# Designing a nanobody against a Fido domain-containing protein

An arginine on one of the target's helices offered a binder two kinds of chemistry: a charged tip for salt bridges and hydrogen bonds, and a long stem to pack against. The target was a Fido domain-containing protein, and the binder a 120-residue nanobody. All structures and outcomes here were predicted by computer, not measured in a laboratory.

Target sequence: MQLDTLVPVDQRPDADQLSAILDLCAWAHAEWIRIHPFANGNGRTARLWANSLALRYGLPPFIRLRPRPDNGYGDAGAKAMQGDWRPTAVVFQRLLDAFIEEH

Starting nanobody: QVQLQESGGGSVQAGGSLRLSCVASGSVSSIRVTDWYRQAPGKQRELVAGITSGGYTDYGDFVKGRFTISRDNAKNTVYLQMDSLKPEDTAVYYCAALSRLSIYRRSRYWGHGTQVTVSS

In silico complex, binder last:
Amino acid sequence: MQLDTLVPVDQRPDADQLSAILDLCAWAHAEWIRIHPFANGNGRTARLWANSLALRYGLPPFIRLRPRPDNGYGDAGAKAMQGDWRPTAVVFQRLLDAFIEEH
Amino acid sequence: QVQLQESGGGSVQAGGSLRLSCVASGSVSSIRVTDWYRQAPGKQRELVAGITSGGYTDYGDFVKGRFTISRDNAKNTVYLQMDSLKPEDTAVYYCAALSRLSIYRRSRYWGHGTQVTVSS
């Protein structure tokens, strides 16, 4: 699947919209981690949820489901458990940029 | 249009310290995050540390506690202080700058890398 087919041609987010979409994805991921609804699979489920939001708003599914991301992801998850979602937003910016470079 | 120059690499004995520097030039006001990555032979590049324009710092899981990232805005320079070095820290260390967000073009810029070698 080509990267350009995942970004709607007629819905091109500007820089402010991109920032807002990444913040939403990061917040949703972090809240899922904080709530911790399952015995296992909370990380993978959170990443799937965040990718679904990304796709809804015209971004590619830039968050690798497995293996789990590096790029500060573990540290950000620990802070999300304490209610701080903003470290996850920094991780997601790194992941999006890596995805774009790779594709 | 950001250019990055690393310095401060070299050889050191286990337990020693090094301070890496990354000087940015060009459109430096556009930088949102500056990161240090490392890559050892045969391994994937991995995040060591990052610092945002607002001063928030984060670290890769394996280096937290031994390394400290910091920034001098007057000099457009980001530092990585590396203490208690171990042979497994041997790698090429790269500076990377993430500028304005974009899905349409590359927004990450890389330096050339500086070698760090930690012996016995």

Numbering runs sequentially along each chain rather than following an antibody scheme. That arginine, target Arg94, began in salt bridges with binder Asp35 and Asp58, while the nanobody's third binding loop, CDR3, covered a hydrophobic patch nearby. Each variant was made by swapping binder residues in the parent, the best design up to that point, and was compared with it.

## L101N

Leu101 in CDR3 lay against target Leu18, Ser19, Leu22 and Gln93. The L101N variant's predicted grip was looser than the parent's. No reliable pose emerged, but a polar amide plausibly covered the target's leucines poorly in this setting.

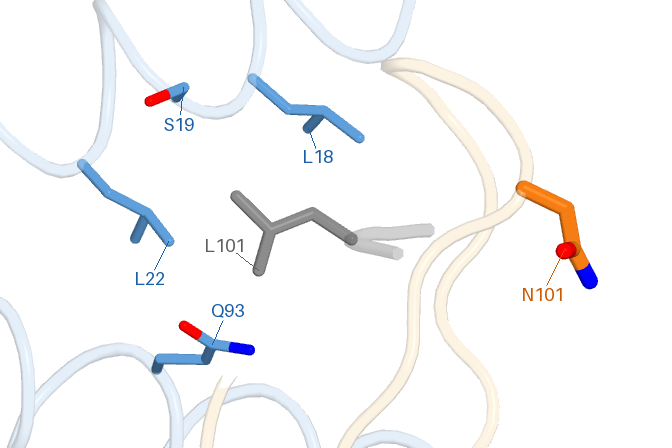
L101N overlaid on the parent's pose near target Leu18, Ser19, Leu22 and Gln93, with the old side chain gray, the new one orange and target residues blue. Throughout, dashed lines are the polar contacts of just the one model drawn; the description keeps to bonds found in a majority of the models.

## I103T

Ile103, also in CDR3, nestled among target Leu18, Leu59, Leu96 and Ile100. For I103T, the computed strength of binding shrank. The variant could not be placed with confidence. Threonine keeps isoleucine's branching but is smaller and carries a hydroxyl, probably a poor match for such oily surroundings.

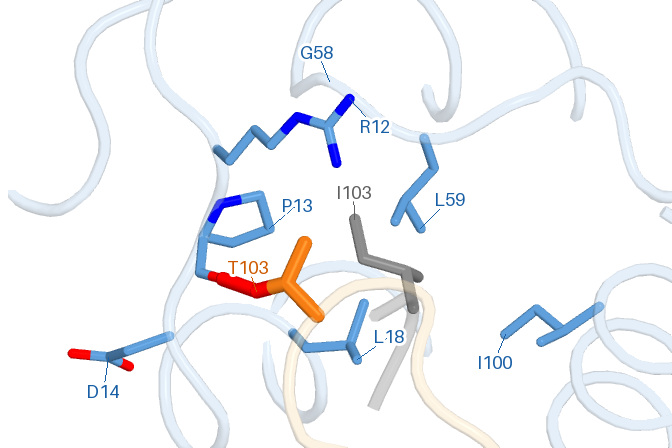
I103T with target Pro13, Leu18, Leu59 and Ile100.

## R32I

Arg32 in CDR1 only grazed target Ser19 and Gln93. The R32I variant was predicted to be a weaker binder than the parent. Its pose was uncertain, and the faint original contacts did little to explain the loss.

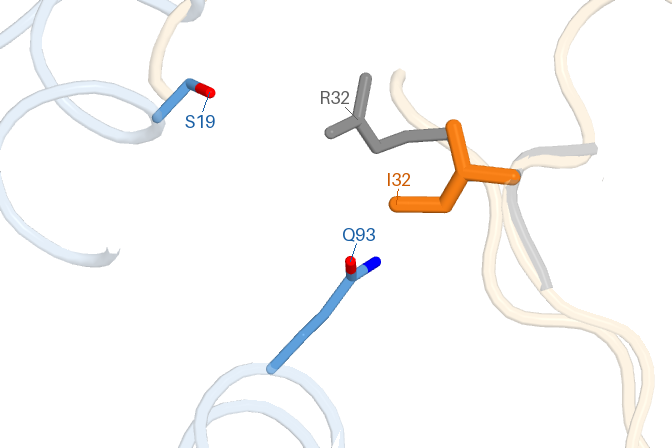
R32I overlaid on the parent's pose beside target Ser19 and Gln93.

## R108K

Arg108 in CDR3 rested against target Glu101. Under R108K, predicted affinity went down, and no dependable pose was found. Lysine preserves the positive charge, so arginine's reach or broad, flat tip may have mattered.

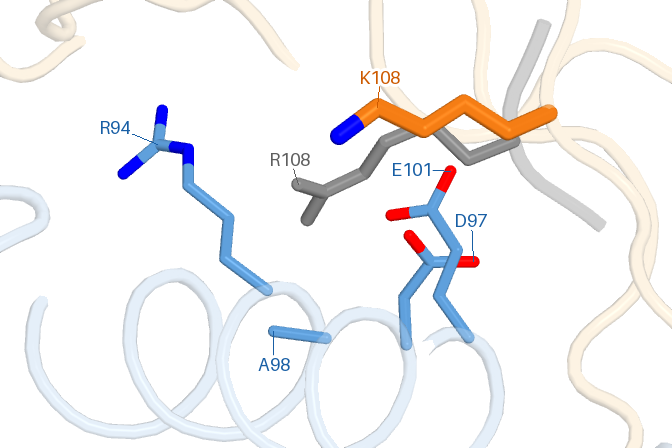
R108K near target Arg94, Asp97 and Glu101.

## L101Y

This swap put an aromatic ring in place of Leu101, the partner of target Leu18, Ser19, Leu22 and Gln93. The variant's modelled grip was looser, and its placement was unclear. Tyrosine may have been too bulky here. With every swap so far set aside, the starting design remained the parent.

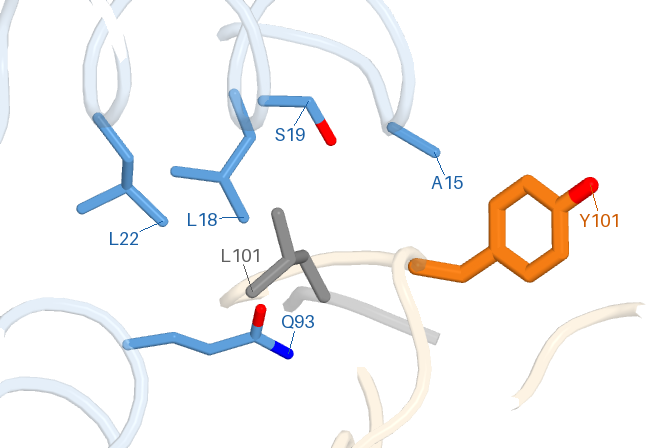
L101Y among target Ala15, Leu18, Ser19, Leu22 and Gln93.

## D58N/L101N/I103L

Asp58 in CDR2 formed a salt bridge with target Arg94, while Leu101 and Ile103 covered the hydrophobic patch around target Leu18. With all three swapped, the predicted strength of binding grew greatly, and this variant became the parent.

Asn58 hydrogen-bonded to target Asp75, Arg94 and the Gly72 backbone, and packed against Gly72, Pro87 and Val90. The backbone of binder Tyr59 also bonded to target Asp75. Leu103 met target Pro13, Leu59 and Leu96, whereas Asn101 had no lasting partner.

An amide both donates and accepts hydrogen bonds, so it may suit a spot between opposite charges better than aspartate does. Still, no single swap could be credited. L101N had been unfavorable alone, so either its companions outweighed it or its effect depended on them.

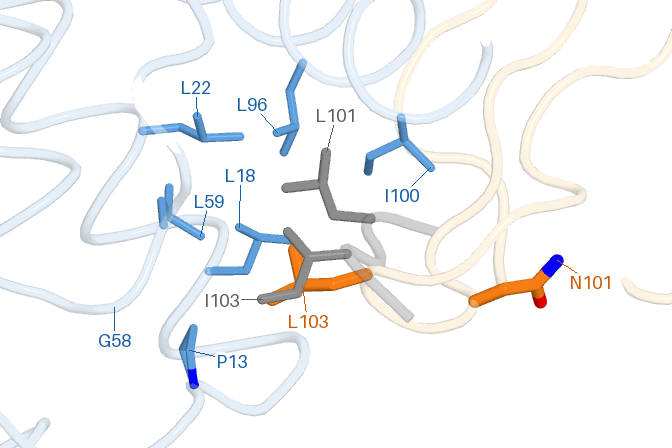
I103L and L101N with target Pro13, Leu18, Leu22, Leu59 and Leu96.

## G50Q

Gly50 in CDR2 made glancing contact with target Val90 and Arg94. The G50Q variant was predicted to bind far more weakly than the parent, and it had no trustworthy pose. Glycine lacks a side chain, and its light contact may have concealed a space too tight for glutamine.

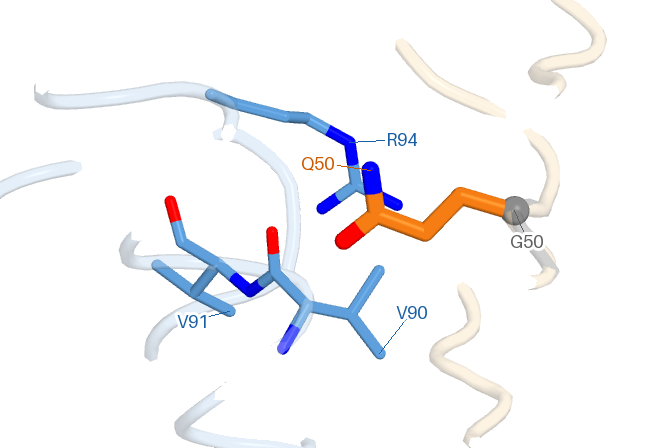
G50Q overlaid on the parent's pose near target Val90, Val91 and Arg94.

## G50S/Y56F/L98Y

Gly50 skirted target Val90 and Arg94. Tyr56 in CDR2 now leaned on target Trp85, Arg86 and Ala89, and Leu98 in CDR3 on target Gln93, Arg94 and Asp97. Under the combined swaps, computed affinity went down steeply and the pose became doubtful. Added bulk at 50 or 98, or the missing hydroxyl at 56, could each have contributed.

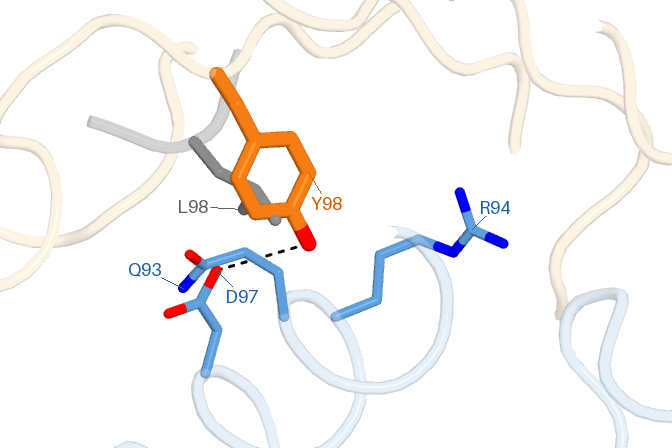
L98Y beside target Gln93, Arg94 and Asp97.

## Y59I/R105L/S107T

Tyr59 bonded through its backbone to target Asp75. In CDR3, Arg105 had no regular partner, and Ser107 hydrogen-bonded to target Asp97. This variant's predicted grip was much looser, with no convincing pose. A backbone bond can survive a side-chain swap in principle, so the old contacts did not identify a cause.

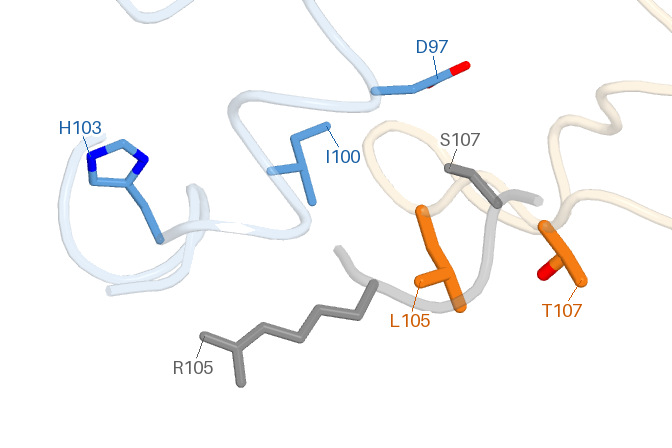
R105L and S107T near target Asp97, Ile100 and His103.

## G50I/N58Y/Y59T

These CDR2 swaps replaced Gly50, close to target Val90; Asn58, bonded to target Gly72, Asp75 and Arg94; and Tyr59, whose backbone held target Asp75. The modelled strength of binding shrank sharply, and the binding arrangement was unresolved. Crowding at 50 and loss of the amide at 58 were both plausible causes, but could not be separated.

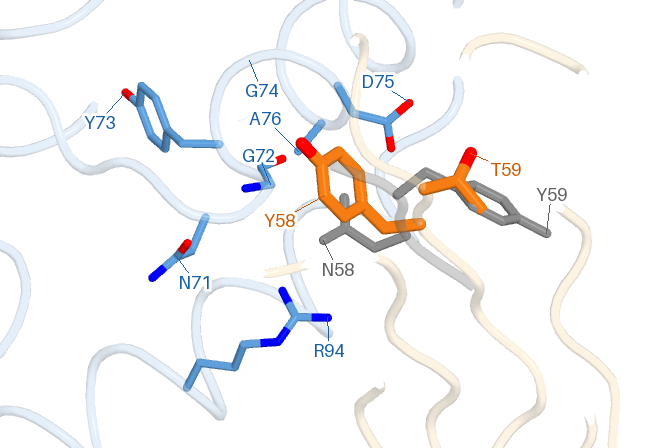
N58Y and Y59T overlaid on the parent's pose near target Gly72, Asp75 and Arg94.

## S107T

Here Ser107, hydrogen-bonded to target Asp97, was swapped alone. The variant was predicted to be a weaker binder than the parent. Yet Thr107 kept the bond, binder Tyr37 gained one to target Asn71, and binder Asn101 reached target Leu18 and Ser19. These contacts did not account for the decline, and the D58N/L101N/I103L parent stayed.

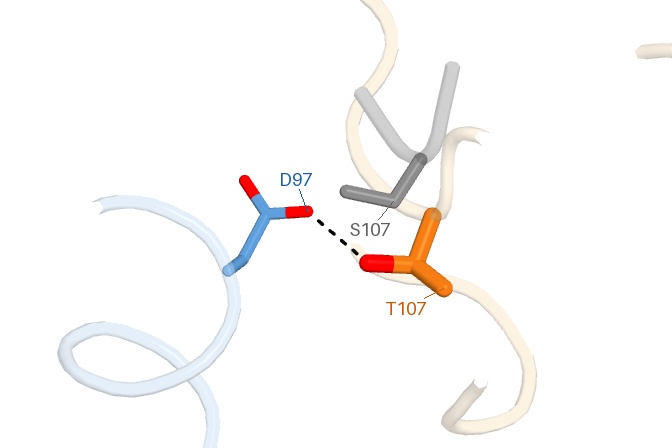
S107T beside target Asp97.

## R32H

In this parent, Arg32 hydrogen-bonded to target Gln93. Under R32H, predicted affinity went up, and the swap was carried forward.

His32 itself made no persistent contact. Instead, binder Asn101 packed against target Leu22 and bonded to the Gln93 backbone, and binder Tyr37 bonded to target Asn71. A compact polar residue may have let neighboring CDR3 settle. Shortening alone seemed insufficient, since isoleucine had fared poorly here, albeit in an earlier parent.

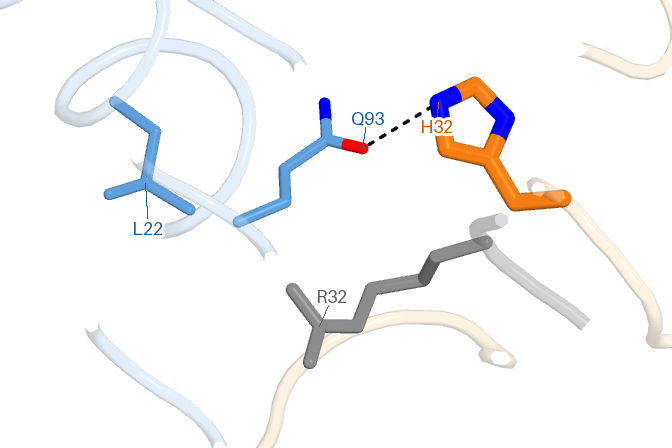
R32H near target Leu22 and Gln93.

## L103R

Leu103 now sat against target Pro13, Leu18 and Leu96. The L103R variant's computed grip was looser than before.

Arg103 found no stable partner, and the pose shifted. Binder Val33 moved from target Val90 to Gln93, and binder Thr52 met target Val90. Binder Tyr37 and Thr57 lost their hydrogen bonds to target Asn71 and Lys79, respectively. Burying a charge among leucines is costly, which probably kept arginine out of the patch.

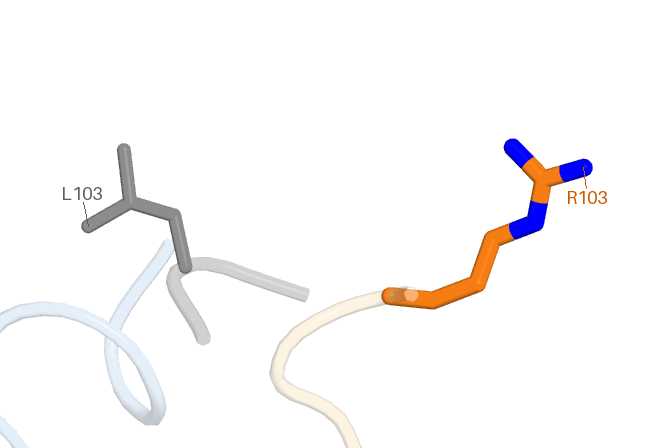
L103R, with the parent overlaid on the new pose and no target residue near enough to draw.

## L103A

The same leucine, against target Pro13, Leu18 and Leu96, was trimmed to a methyl group. For L103A, the predicted strength of binding shrank dramatically.

Ala103 merely brushed target Leu18 and Ile100. Binder Arg100 and Asn101 let go of target Ala15 and Leu22, and binder Asp61 lost its salt bridge to target Arg68. Together with the threonine and arginine variants, this suggested that position 103 needed both bulk and hydrophobicity.

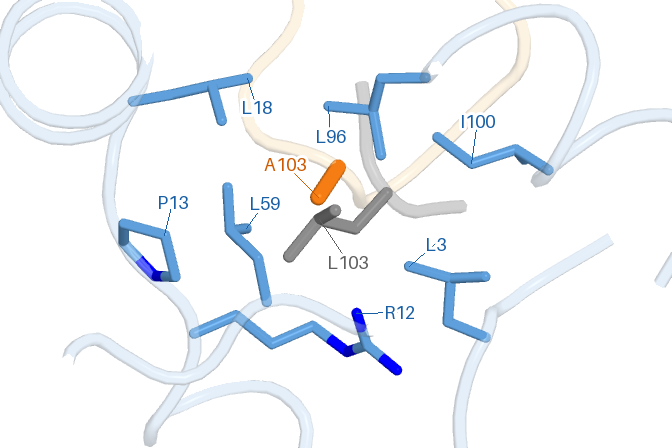
L103A among target Pro13, Leu18, Leu59, Leu96 and Ile100.

## R106D

Arg106 in CDR3 lay along target Glu101. The R106D variant was modelled as a far weaker binder than the parent. Asp106 ended up close to target Asp97, and the pose shifted much as it had with L103R. Repulsion between the negative charges was the likely cause.

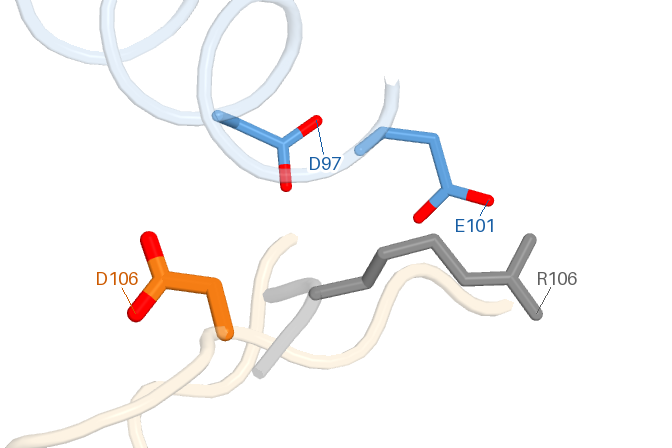
R106D near target Asp97 and Glu101.

## S102N

Ser102 in CDR3 lightly touched target Leu18 and Ile100. Under S102N, expected affinity went down a long way.

Asn102 still skimmed target Leu18, but the loop lost other holds: binder Leu103 left target Leu96, binder Arg106 left target Glu101, and the binder's Ser107 backbone released target Asp97. The small serine may have supported the loop's shape. The R32H-bearing parent was retained.

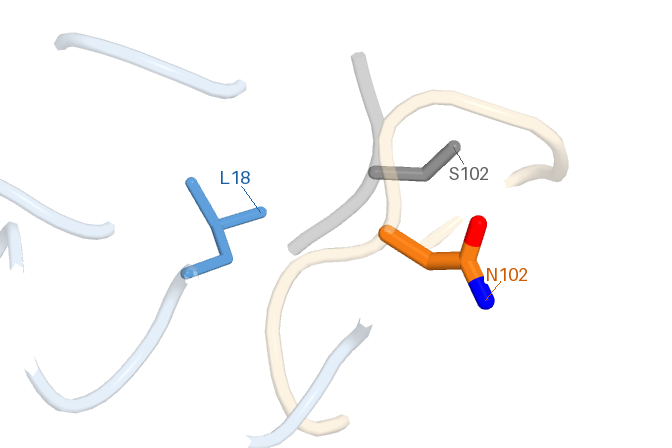
S102N beside target Leu18.

## G54K

Gly54 in CDR2 had no consistent contact with the target. The G54K variant's predicted grip was tighter, and it became the parent.

Lys54 hydrogen-bonded to target Ser19 and formed a salt bridge with target Asp23. The pose shifted, bringing binder His32 and Val33 against target Gln93 and binder Thr52 against target Val90, while binder Tyr37 and Thr57 lost their bonds. Similar rearrangements had accompanied the unfavorable L103R and R106D swaps, so the gain more likely came from the lysine's own contacts.

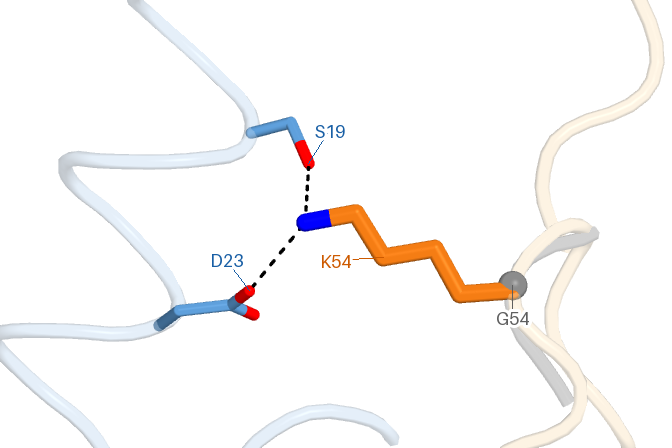
G54K with target Ser19 and Asp23, the earlier binder overlaid on the new pose.

## G50I/K54E/Y104H

Gly50 bordered target Val90 and Arg94, Lys54 held target Ser19 and Asp23, and Tyr104 in CDR3 rested on target Arg12. With these swaps, the computed strength of binding shrank severely, and no credible pose remained. Glutamate at 54 might repel target Asp23, and isoleucine might crowd position 50, but no swap was isolated.

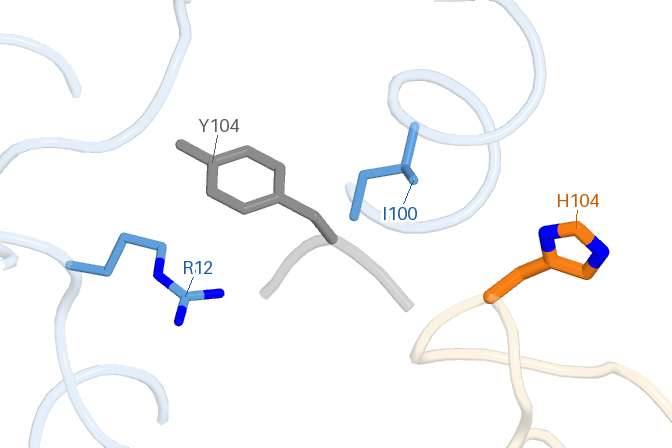
Y104H overlaid on the parent's pose near target Arg12 and Ile100.

## The resulting design

The best design carried R32H/G54K/D58N/L101N/I103L. It was predicted to bind far better than the starting nanobody, with a confidently modelled interface.

Final sequence: QVQLQESGGGSVQAGGSLRLSCVASGSVSSIHVTDWYRQAPGKQRELVAGITSKGYTNYGDFVKGRFTISRDNAKNTVYLQMDSLKPEDTAVYYCAALSRNSLYRRSRYWGHGTQVTVSS

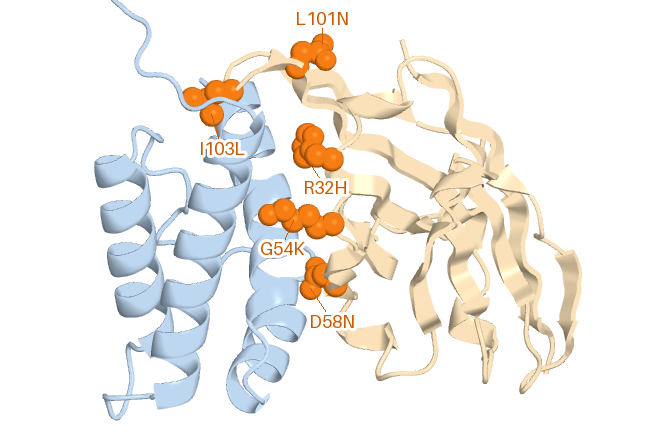
The whole final complex, with the target pale blue, the binder pale orange and the side chains changed from the start as orange spheres.

## What this target wants from a binder

The predictions favored a sizeable aliphatic side chain at binder position 103, against target Leu18, Leu59 and Leu96. Around target Arg94, the best design used Asp35 for a salt bridge, Leu47 and Leu98 for packing, and Asn58 to link the arginine with target Asp75. That asparagine arrived with other swaps, so its individual worth remained uncertain.

The target's acidic residues favored positive partners: binder Lys54 at target Asp23, and binder Arg100 and Arg106 near target Asp97. Binder Tyr56 and Tyr104 supplied aromatic packing against target Trp85 and Arg12, respectively, though neither was tested alone. At binder position 32, histidine was preferred, and it ended up touching target Gln93 and Asp97.

The predictions argued against small or charged residues at binder position 103, an acid at 106, and lysine in place of Arg108. They also favored keeping Gly50, Ser102 and Ser107 small, since every variant that enlarged one of these binder residues lost predicted affinity.